The target is a DUF47 family protein from Mesorhizobium.

Target sequence: MTKKDSSAARTRAISAAVRRFPQFELAIYRLMDRSESFRDMCEELADAEFALSKVDEIRLELREPRRVEWEELVDRLVDEVGAVLNTDAVRKSATTPWPPR

Starting nanobody, numbered sequentially along the chain: QVQLVESGGGLVQPGGSLRLSCAASGRTARSPGMNWVRQPPGKGLEWVSGIYGPSGFTTYADSVEGRFTIIRDNDKKMVYLQMTSLKTEDTAVYYCAKGVSFGSVPNLAYEGQGTQVTVSS

Predicted structure:
Amino acid sequence: MTKKDSSAARTRAISAAVRRFPQFELAIYRLMDRSESFRDMCEELADAEFALSKVDEIRLELREPRRVEWEELVDRLVDEVGAVLNTDAVRKSATTPWPPR
Amino acid sequence: QVQLVESGGGLVQPGGSLRLSCAASGRTARSPGMNWVRQPPGKGLEWVSGIYGPSGFTTYADSVEGRFTIIRDNDKKMVYLQMTSLKTEDTAVYYCAKGVSFGSVPNLAYEGQGTQVTVSS
């Protein structure tokens, strides 16, 4: 049986992150190449968004609690991705003078 | 990359019980879902059960509902499949798989060699 197609997973992960953070597109590509933890985080975001997109396929009485749960998970993952991107931006500006520490 | 490692399979008589284990690391702590899929002899992969989301809501294939229970332990990074009232048609290699699919196998990712369950008189 075929294992996971890593090219398709990478494409979905990049797309999920860039949709939320278009201003960080170059950093997203760079971190996708350099950081396993960032790749995993973006793949988790893509998976959570996929689950949300399929929520209407579950039984009607279960649908809204699951939608809320998936929305909350997506929001949390967006916050985590954003935190990594903001931290990376500060590191990239580290060659710009800052007040002495 | 993180591995998914299945264990706990074996030979059991009809009506018997087994508990399968799936050990995972890294990615599983953040995963929106974990699943059990199985491959019966001479057949393709068949989705068995999933546990999804922060609350850990569970879903089951009709053929196993009421007999199998999926359990997640986030602290130990383990997912289990408690199987009871086993039947000969439950004979298969069982894999754990990451993803959210609501019963569709193609969207799931698995990495282990699986664990064999044989139900035979």

All structures and binding outcomes described here are computed, and none has been measured.

The first variant combines P32S, P54K and V100F. In the starting binder, Pro32 rests on target Asp47 and Trp70, Pro54 on target Glu69 and Leu73, and Val100 on target Ala51 and Trp70. The mutations leave the predicted hold on the target looser. No reliable binding pose emerges, possibly because three nonpolar contacts change at once.

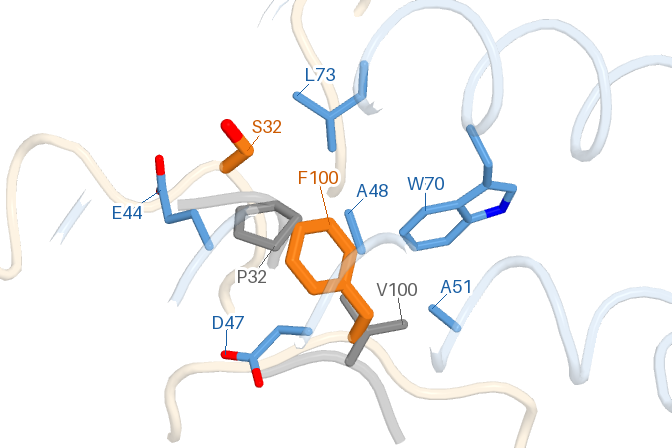
V100F and P32S near target Asp47, Ala51 and Trp70, with old side chains in gray, new ones in orange and target residues in blue. Dashes in these pictures mark polar contacts in a single prediction; a bond that most other predictions lack is treated as absent in the text.

S55N replaces a binder serine that hydrogen-bonds to target Glu69 through both backbone and side chain. Should the binder carry it, affinity is expected to hold steady. Asn55 still hydrogen-bonds to Glu69 and also lies against it, so one small polar residue seems to stand in for another. The starting design remains the running best.

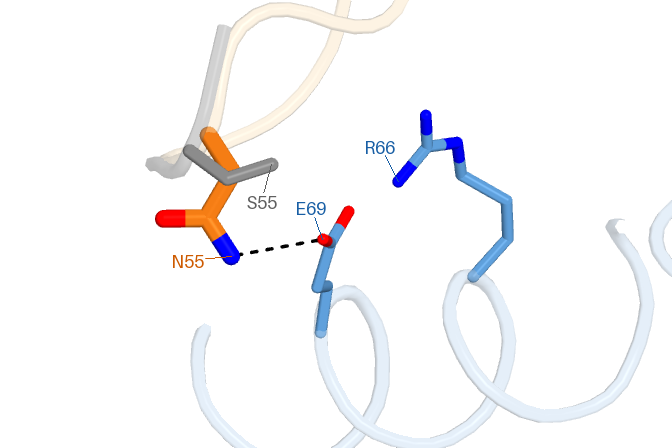
S55N beside target Arg66 and Glu69.

T28S and S55G alter binder Thr28, which has no stable target contact, and the same serine at target Glu69. In this variant, predicted recognition of the target is greatly improved, and it becomes the running best. Ser28 remains unengaged, and Gly55 only grazes target Arg66 and Glu69. Elsewhere, binder Val100 gains packing and a backbone hydrogen bond with target Asp47, while binder Pro32 trades that aspartate for target Leu73. The benefit may lie in this resettling, though neither mutation is isolated.

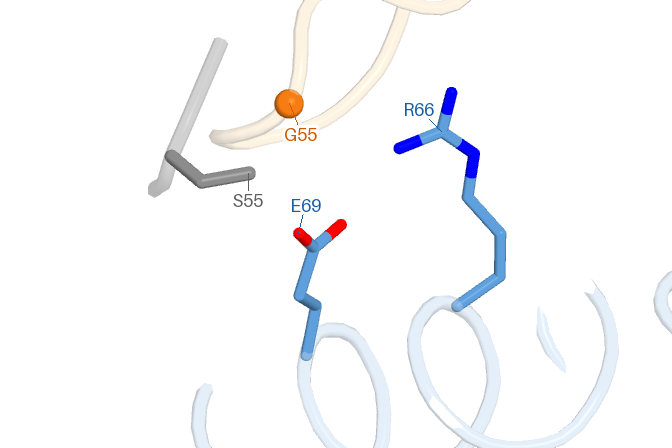
S55G beside target Arg66 and Glu69.

V100Y and A109Y enlarge binder Val100, seated on target Asp47 and Ala51, and binder Ala109, which brushes target Met1 and Thr2. The predicted verdict is a large loss. The binder can no longer be placed reliably, and one plausible cause is a ring too large for the valine's place against the helix.

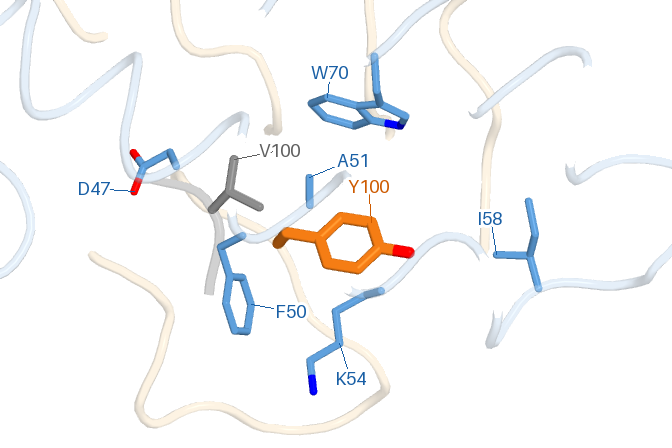
V100Y among target Asp47, Phe50, Ala51 and Trp70.

G53A, F57Y and F102R come together. Binder Gly53 grazes target Trp70, Phe57 leans on target Ile58, and Phe102 covers target Phe50, Ala51 and Lys54. The mutations leave the modelled hold much looser than in the running best. Ala53 and Tyr57 keep their partners, but the pose shifts. Arg102 forms a salt bridge with target Asp47 and a hydrogen bond to the backbone of target Ala46, while lying close to target Arg12. Charge repulsion and lost aromatic packing may outweigh the new bonds.

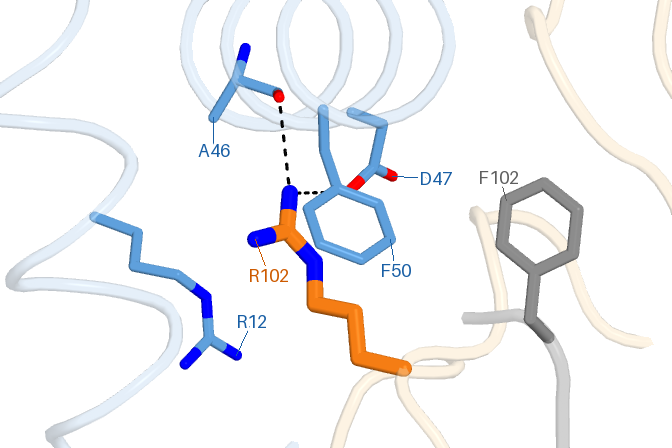
F102R near target Arg12, Ala46, Asp47 and Phe50, with the old binder laid onto the new pose.

G53F and Y110Q change the binder glycine next to target Trp70 and a binder tyrosine that lies along target Met1, Thr2 and Lys3, pairing backbones with Thr2. Should the binder carry both, its predicted affinity falls sharply. No dependable pose remains. Crowding at position 53 or loss of the ring at 110 could be responsible.

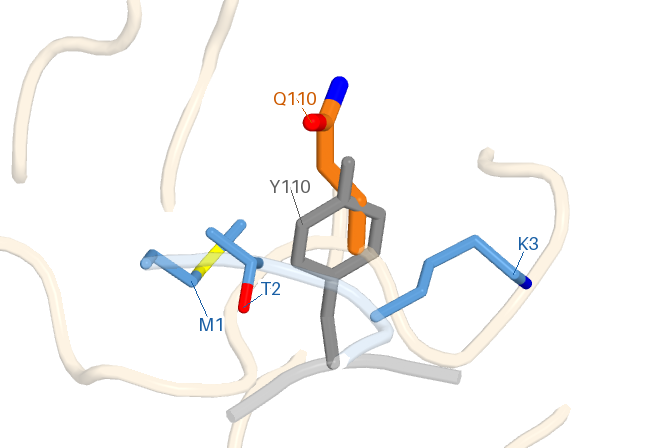
Y110Q beside target Met1, Thr2 and Lys3, with the variant laid onto the earlier pose.

G99S, F102P and P106L all fall in the binder's long third loop. Gly99 skims target Asp47, Phe102 covers target Phe50, Ala51 and Lys54, and the Pro106 backbone hydrogen-bonds to target Ser6. Computed recognition is far poorer than in the running best, with no well-defined complex. Removing a glycine and relocating a proline probably reshapes the loop, which also loses an aromatic contact.

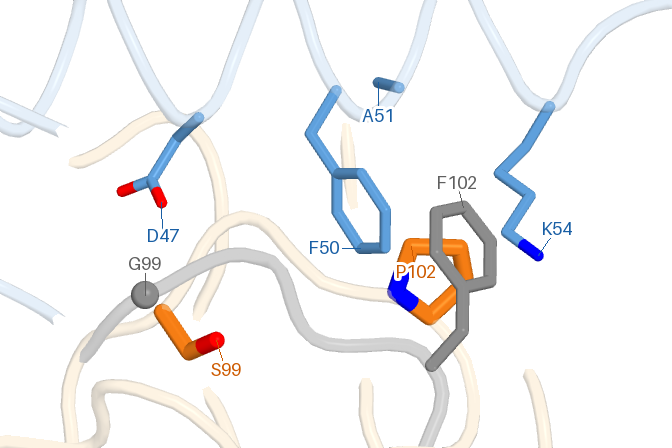
F102P and G99S near target Asp47, Phe50, Ala51 and Lys54, with the variant laid onto the earlier pose.

S28T and V100A change binder Ser28, which has no steady partner, and binder Val100, on target Asp47 and Ala51. The computed verdict is a large loss, and the pose becomes uncertain. Since the starting design docks with Thr28, suspicion falls more on the alanine, which may be too small to fill the valine's space.

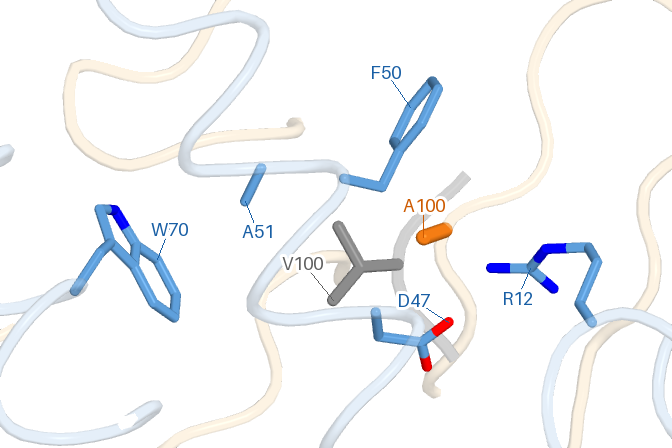
V100A among target Asp47, Phe50, Ala51 and Trp70.

R27N replaces a binder arginine that stretches across target Asp40, Met41 and Glu44 and forms salt bridges with Glu44 and Glu80. This single mutation leaves the predicted hold far looser, with no trustworthy pose. Asparagine is short and neutral, so it likely lacks both the reach and the charge that suit this acidic patch.

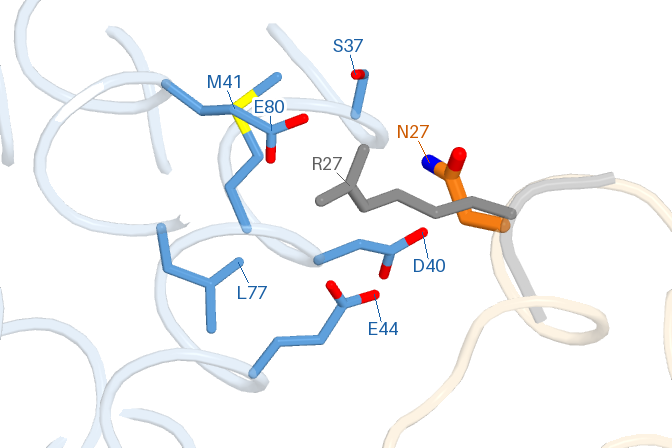
R27N near target Asp40, Met41, Glu44 and Glu80, with the variant laid onto the earlier pose.

P106S and N107G alter binder Pro106, whose backbone bonds to target Ser6, and binder Asn107, which rests against target Arg12. Should the binder carry the pair, its affinity is expected to fall. Ser106 finds no stable partner, Gly107 hardly reaches Arg12, and binder Val105 loses its packing against target Met1. A more flexible loop may hold these contacts less well.

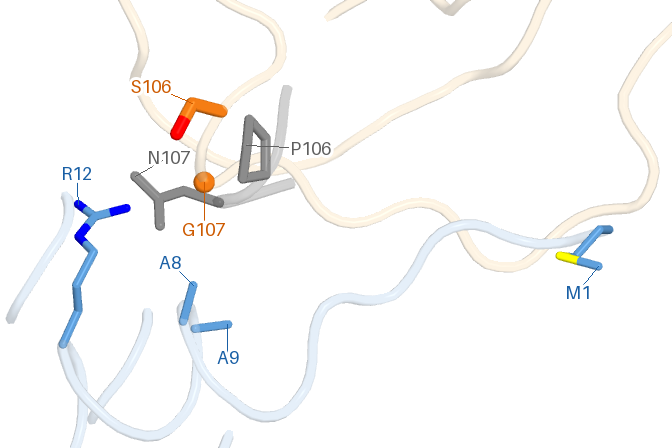
N107G and P106S near target Met1, Ala8, Ala9 and Arg12.

Y52T, G55S and F57Y modify the binder's second loop, where Tyr52 lies on target Trp70, Gly55 grazes target Arg66 and Glu69, and Phe57 meets target Ile58. Predicted recognition is poorer than in the running best. Thr52 still touches Trp70, Ser55 hydrogen-bonds to Glu69, and Tyr57 moves to Arg66. The cost may arise elsewhere, as binder Val100 loses its backbone bond to target Asp47 and binder Arg27 its packing against target Glu44.

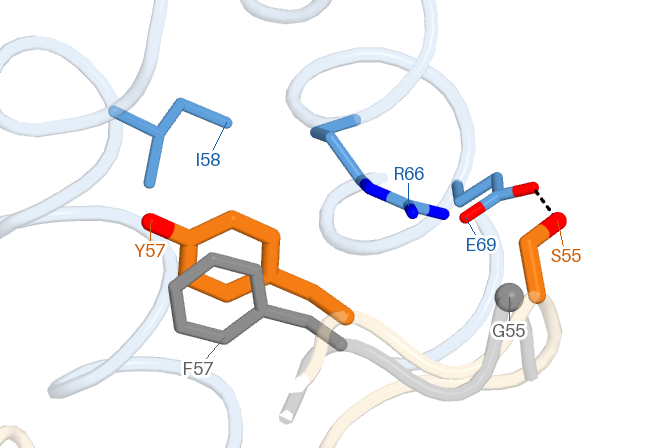
F57Y and G55S beside target Ile58, Arg66 and Glu69.

V105M lengthens a binder residue that sits against target Met1 and shares a backbone hydrogen bond with it. The predicted verdict is neutral, and the valine is retained. Met105 preserves both interactions, which suggests that this backbone pairing tolerates a longer nonpolar side chain.

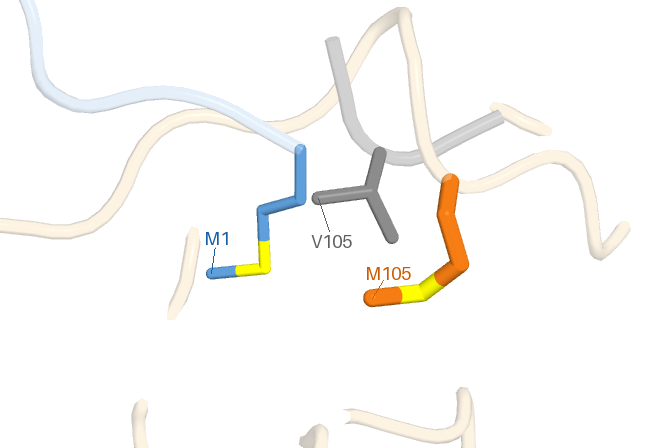
V105M beside target Met1.

P32V replaces the binder proline that contacts target Glu44, Trp70 and Leu73. It leaves the modelled hold tighter and joins the running best. Val32 keeps Glu44 and Leu73 and exchanges Trp70 for target Asp47 and Ala48, while binder Phe57 takes over from binder Tyr52 against Trp70. A small branched side chain appears to fit this helical surface better than the proline ring.

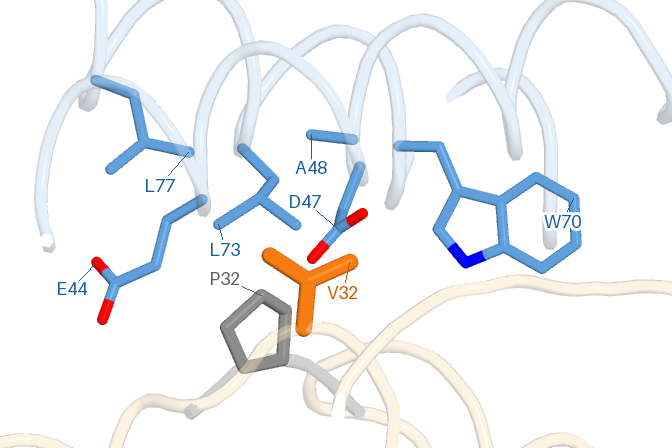
P32V among target Glu44, Asp47, Ala48, Trp70 and Leu73.

F57W, P106S and N107G are applied to this new background. Binder Phe57 contacts target Ile58, Arg66 and Trp70, whereas Pro106 only brushes target Asp5, and Asn107 target Arg12 and Phe50. With all three, predicted affinity falls. Trp57 keeps Ile58 and Arg66 but loses Trp70, Ser106 is unengaged, and the Gly107 backbone bonds to Arg12. Contacts elsewhere are both gained and lost, leaving no clear single cause.

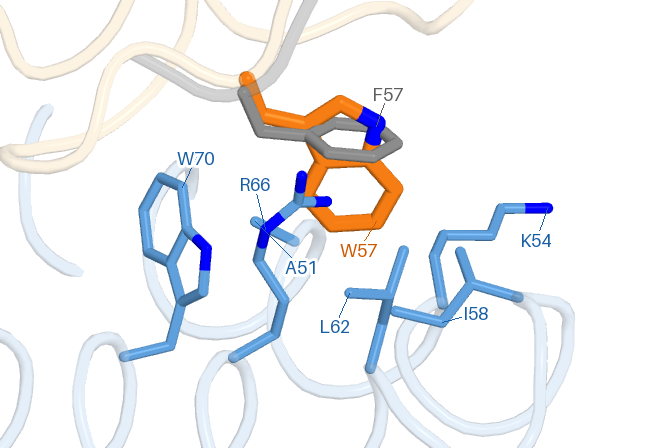
F57W near target Ile58, Leu62, Arg66 and Trp70.

G56A and Y110L change binder Gly56, at the edge of target Glu69, and binder Tyr110, which now rests on target Met1 and pairs backbones with target Lys4. In this variant, modelled recognition is poorer than in the running best. Ala56 stays peripheral, and Leu110 only skims target Thr2, Lys3 and Lys4. The flat tyrosine ring probably supports the target's N-terminal segment better than leucine does.

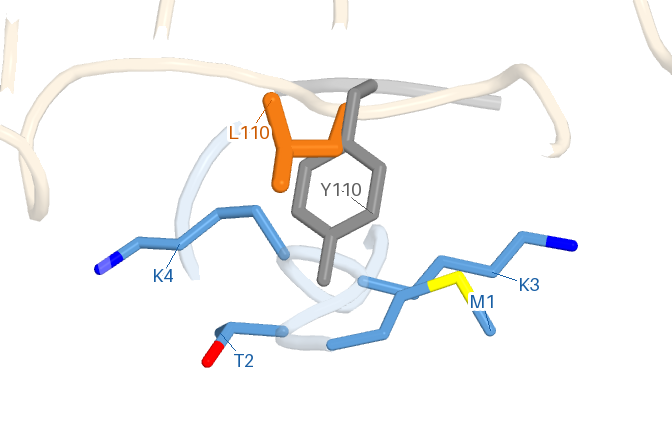
Y110L beside target Met1, Thr2, Lys3 and Lys4.

F57W alone enlarges the binder ring that contacts target Ile58, Arg66 and Trp70. The predicted verdict is a large loss. Trp57 again keeps the first two partners without Trp70, and binder Phe102 loses Trp70 as well. With these neighbouring residues, the larger ring seems to disturb packing around the target's tryptophan.

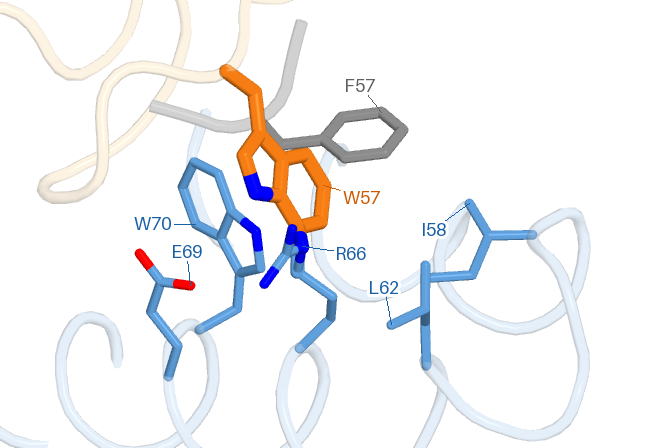
F57W among target Ile58, Arg66, Glu69 and Trp70.

G55S, F57W and N107G alter that same phenylalanine along with binder Gly55, whose backbone now bonds to target Glu69, and binder Asn107, in light contact with target Arg12 and Phe50. The mutations leave the predicted hold tighter, and all three pass into the running best. The pose shifts: Ser55 bonds to Glu69 through backbone and side chain, Trp57 lies against target Arg66, Glu69 and Trp70, and Gly107 has no steady partner. Binder Arg27 also gains contacts with target Asp40 and Glu44. Given the result for F57W alone, one or both companion mutations likely let the large ring settle without giving up Trp70.

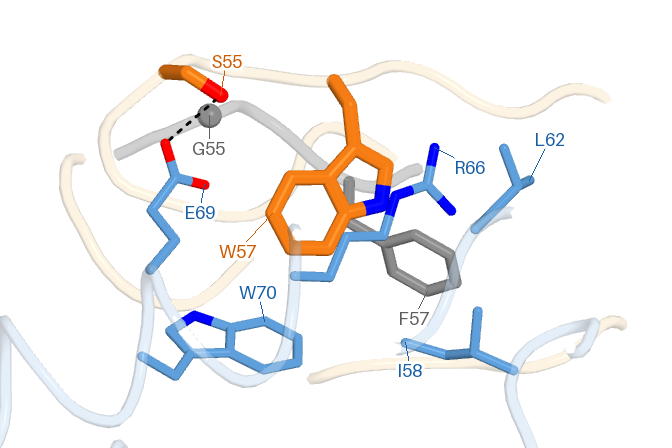
F57W and G55S among target Ile58, Arg66, Glu69 and Trp70.

S55M, F102Y and A109K replace binder Ser55, bonded to target Glu69, binder Phe102, now on target Lys54, Glu57 and Ile58, and binder Ala109, against target Lys4. Should the binder carry them, its affinity is expected to fall steeply. Met55 keeps the backbone bond but loses the side-chain one, Tyr102 sits on target Phe50, Ala51 and Lys54, and Lys109 forms a salt bridge with target Glu43. The pose shifts, and binder Gln3, Arg27 and Ser28 lose hydrogen bonds to target Lys4, Asp40 and Asp47, respectively. The new contacts apparently fail to repay that displacement.

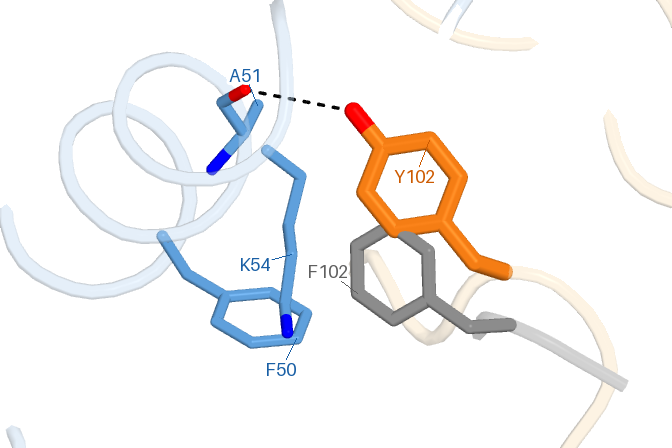
F102Y near target Phe50, Ala51 and Lys54, with the old binder laid onto the new pose.

The best design overall carries T28S, P32V, F57W and N107G, with position 55 back at its starting serine. It is predicted to bind far better than the start, and its interface is modelled with confidence.

Final sequence: QVQLVESGGGLVQPGGSLRLSCAASGRSARSVGMNWVRQPPGKGLEWVSGIYGPSGWTTYADSVEGRFTIIRDNDKKMVYLQMTSLKTEDTAVYYCAKGVSFGSVPGLAYEGQGTQVTVSS

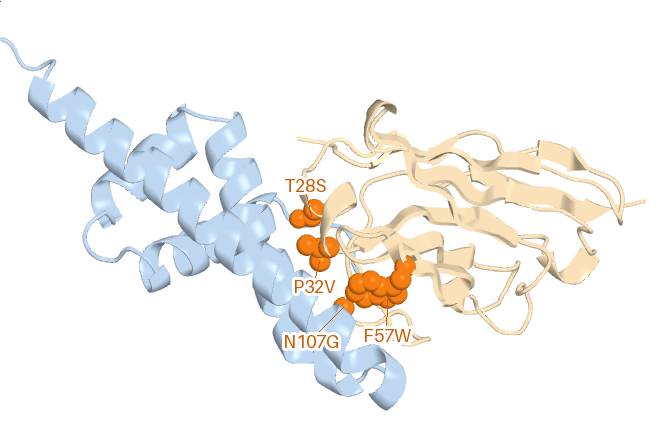
The whole final complex, with the target in pale blue, the binder in pale orange and side chains that differ from the start as orange spheres.

Against this target, the predictions favor a long, positive side chain at binder position 27, where arginine bridges target Glu44 and Glu80. They favor compact nonpolar residues against the helices, with binder Val32 on target Asp47 and Ala48 and binder Val100 on target Trp70. Aromatic residues complete this surface: binder Tyr52 at target Trp70, binder Phe102 at target Lys54 and Ile58, and a ring at position 57 that also reaches Trp70. Tryptophan is favored there only in the company of binder Ser55, which bonds to target Glu69, and binder Gly107. The target's N-terminal segment is held by backbone pairing and packing from binder Val105, Leu108 and Tyr110, with methionine tolerated at 105.

The predictions disfavor a short neutral residue at binder position 27 and F57W on its own. On the weaker evidence of combined mutations, they also disfavor enlarging or shrinking Val100 and replacing Gly53, Phe102, Pro106 or Tyr110. Added positive charge is no general remedy for these acidic helices, since the variants with new salt bridges from binder positions 102 and 109 both shift the pose and are predicted to bind much more weakly.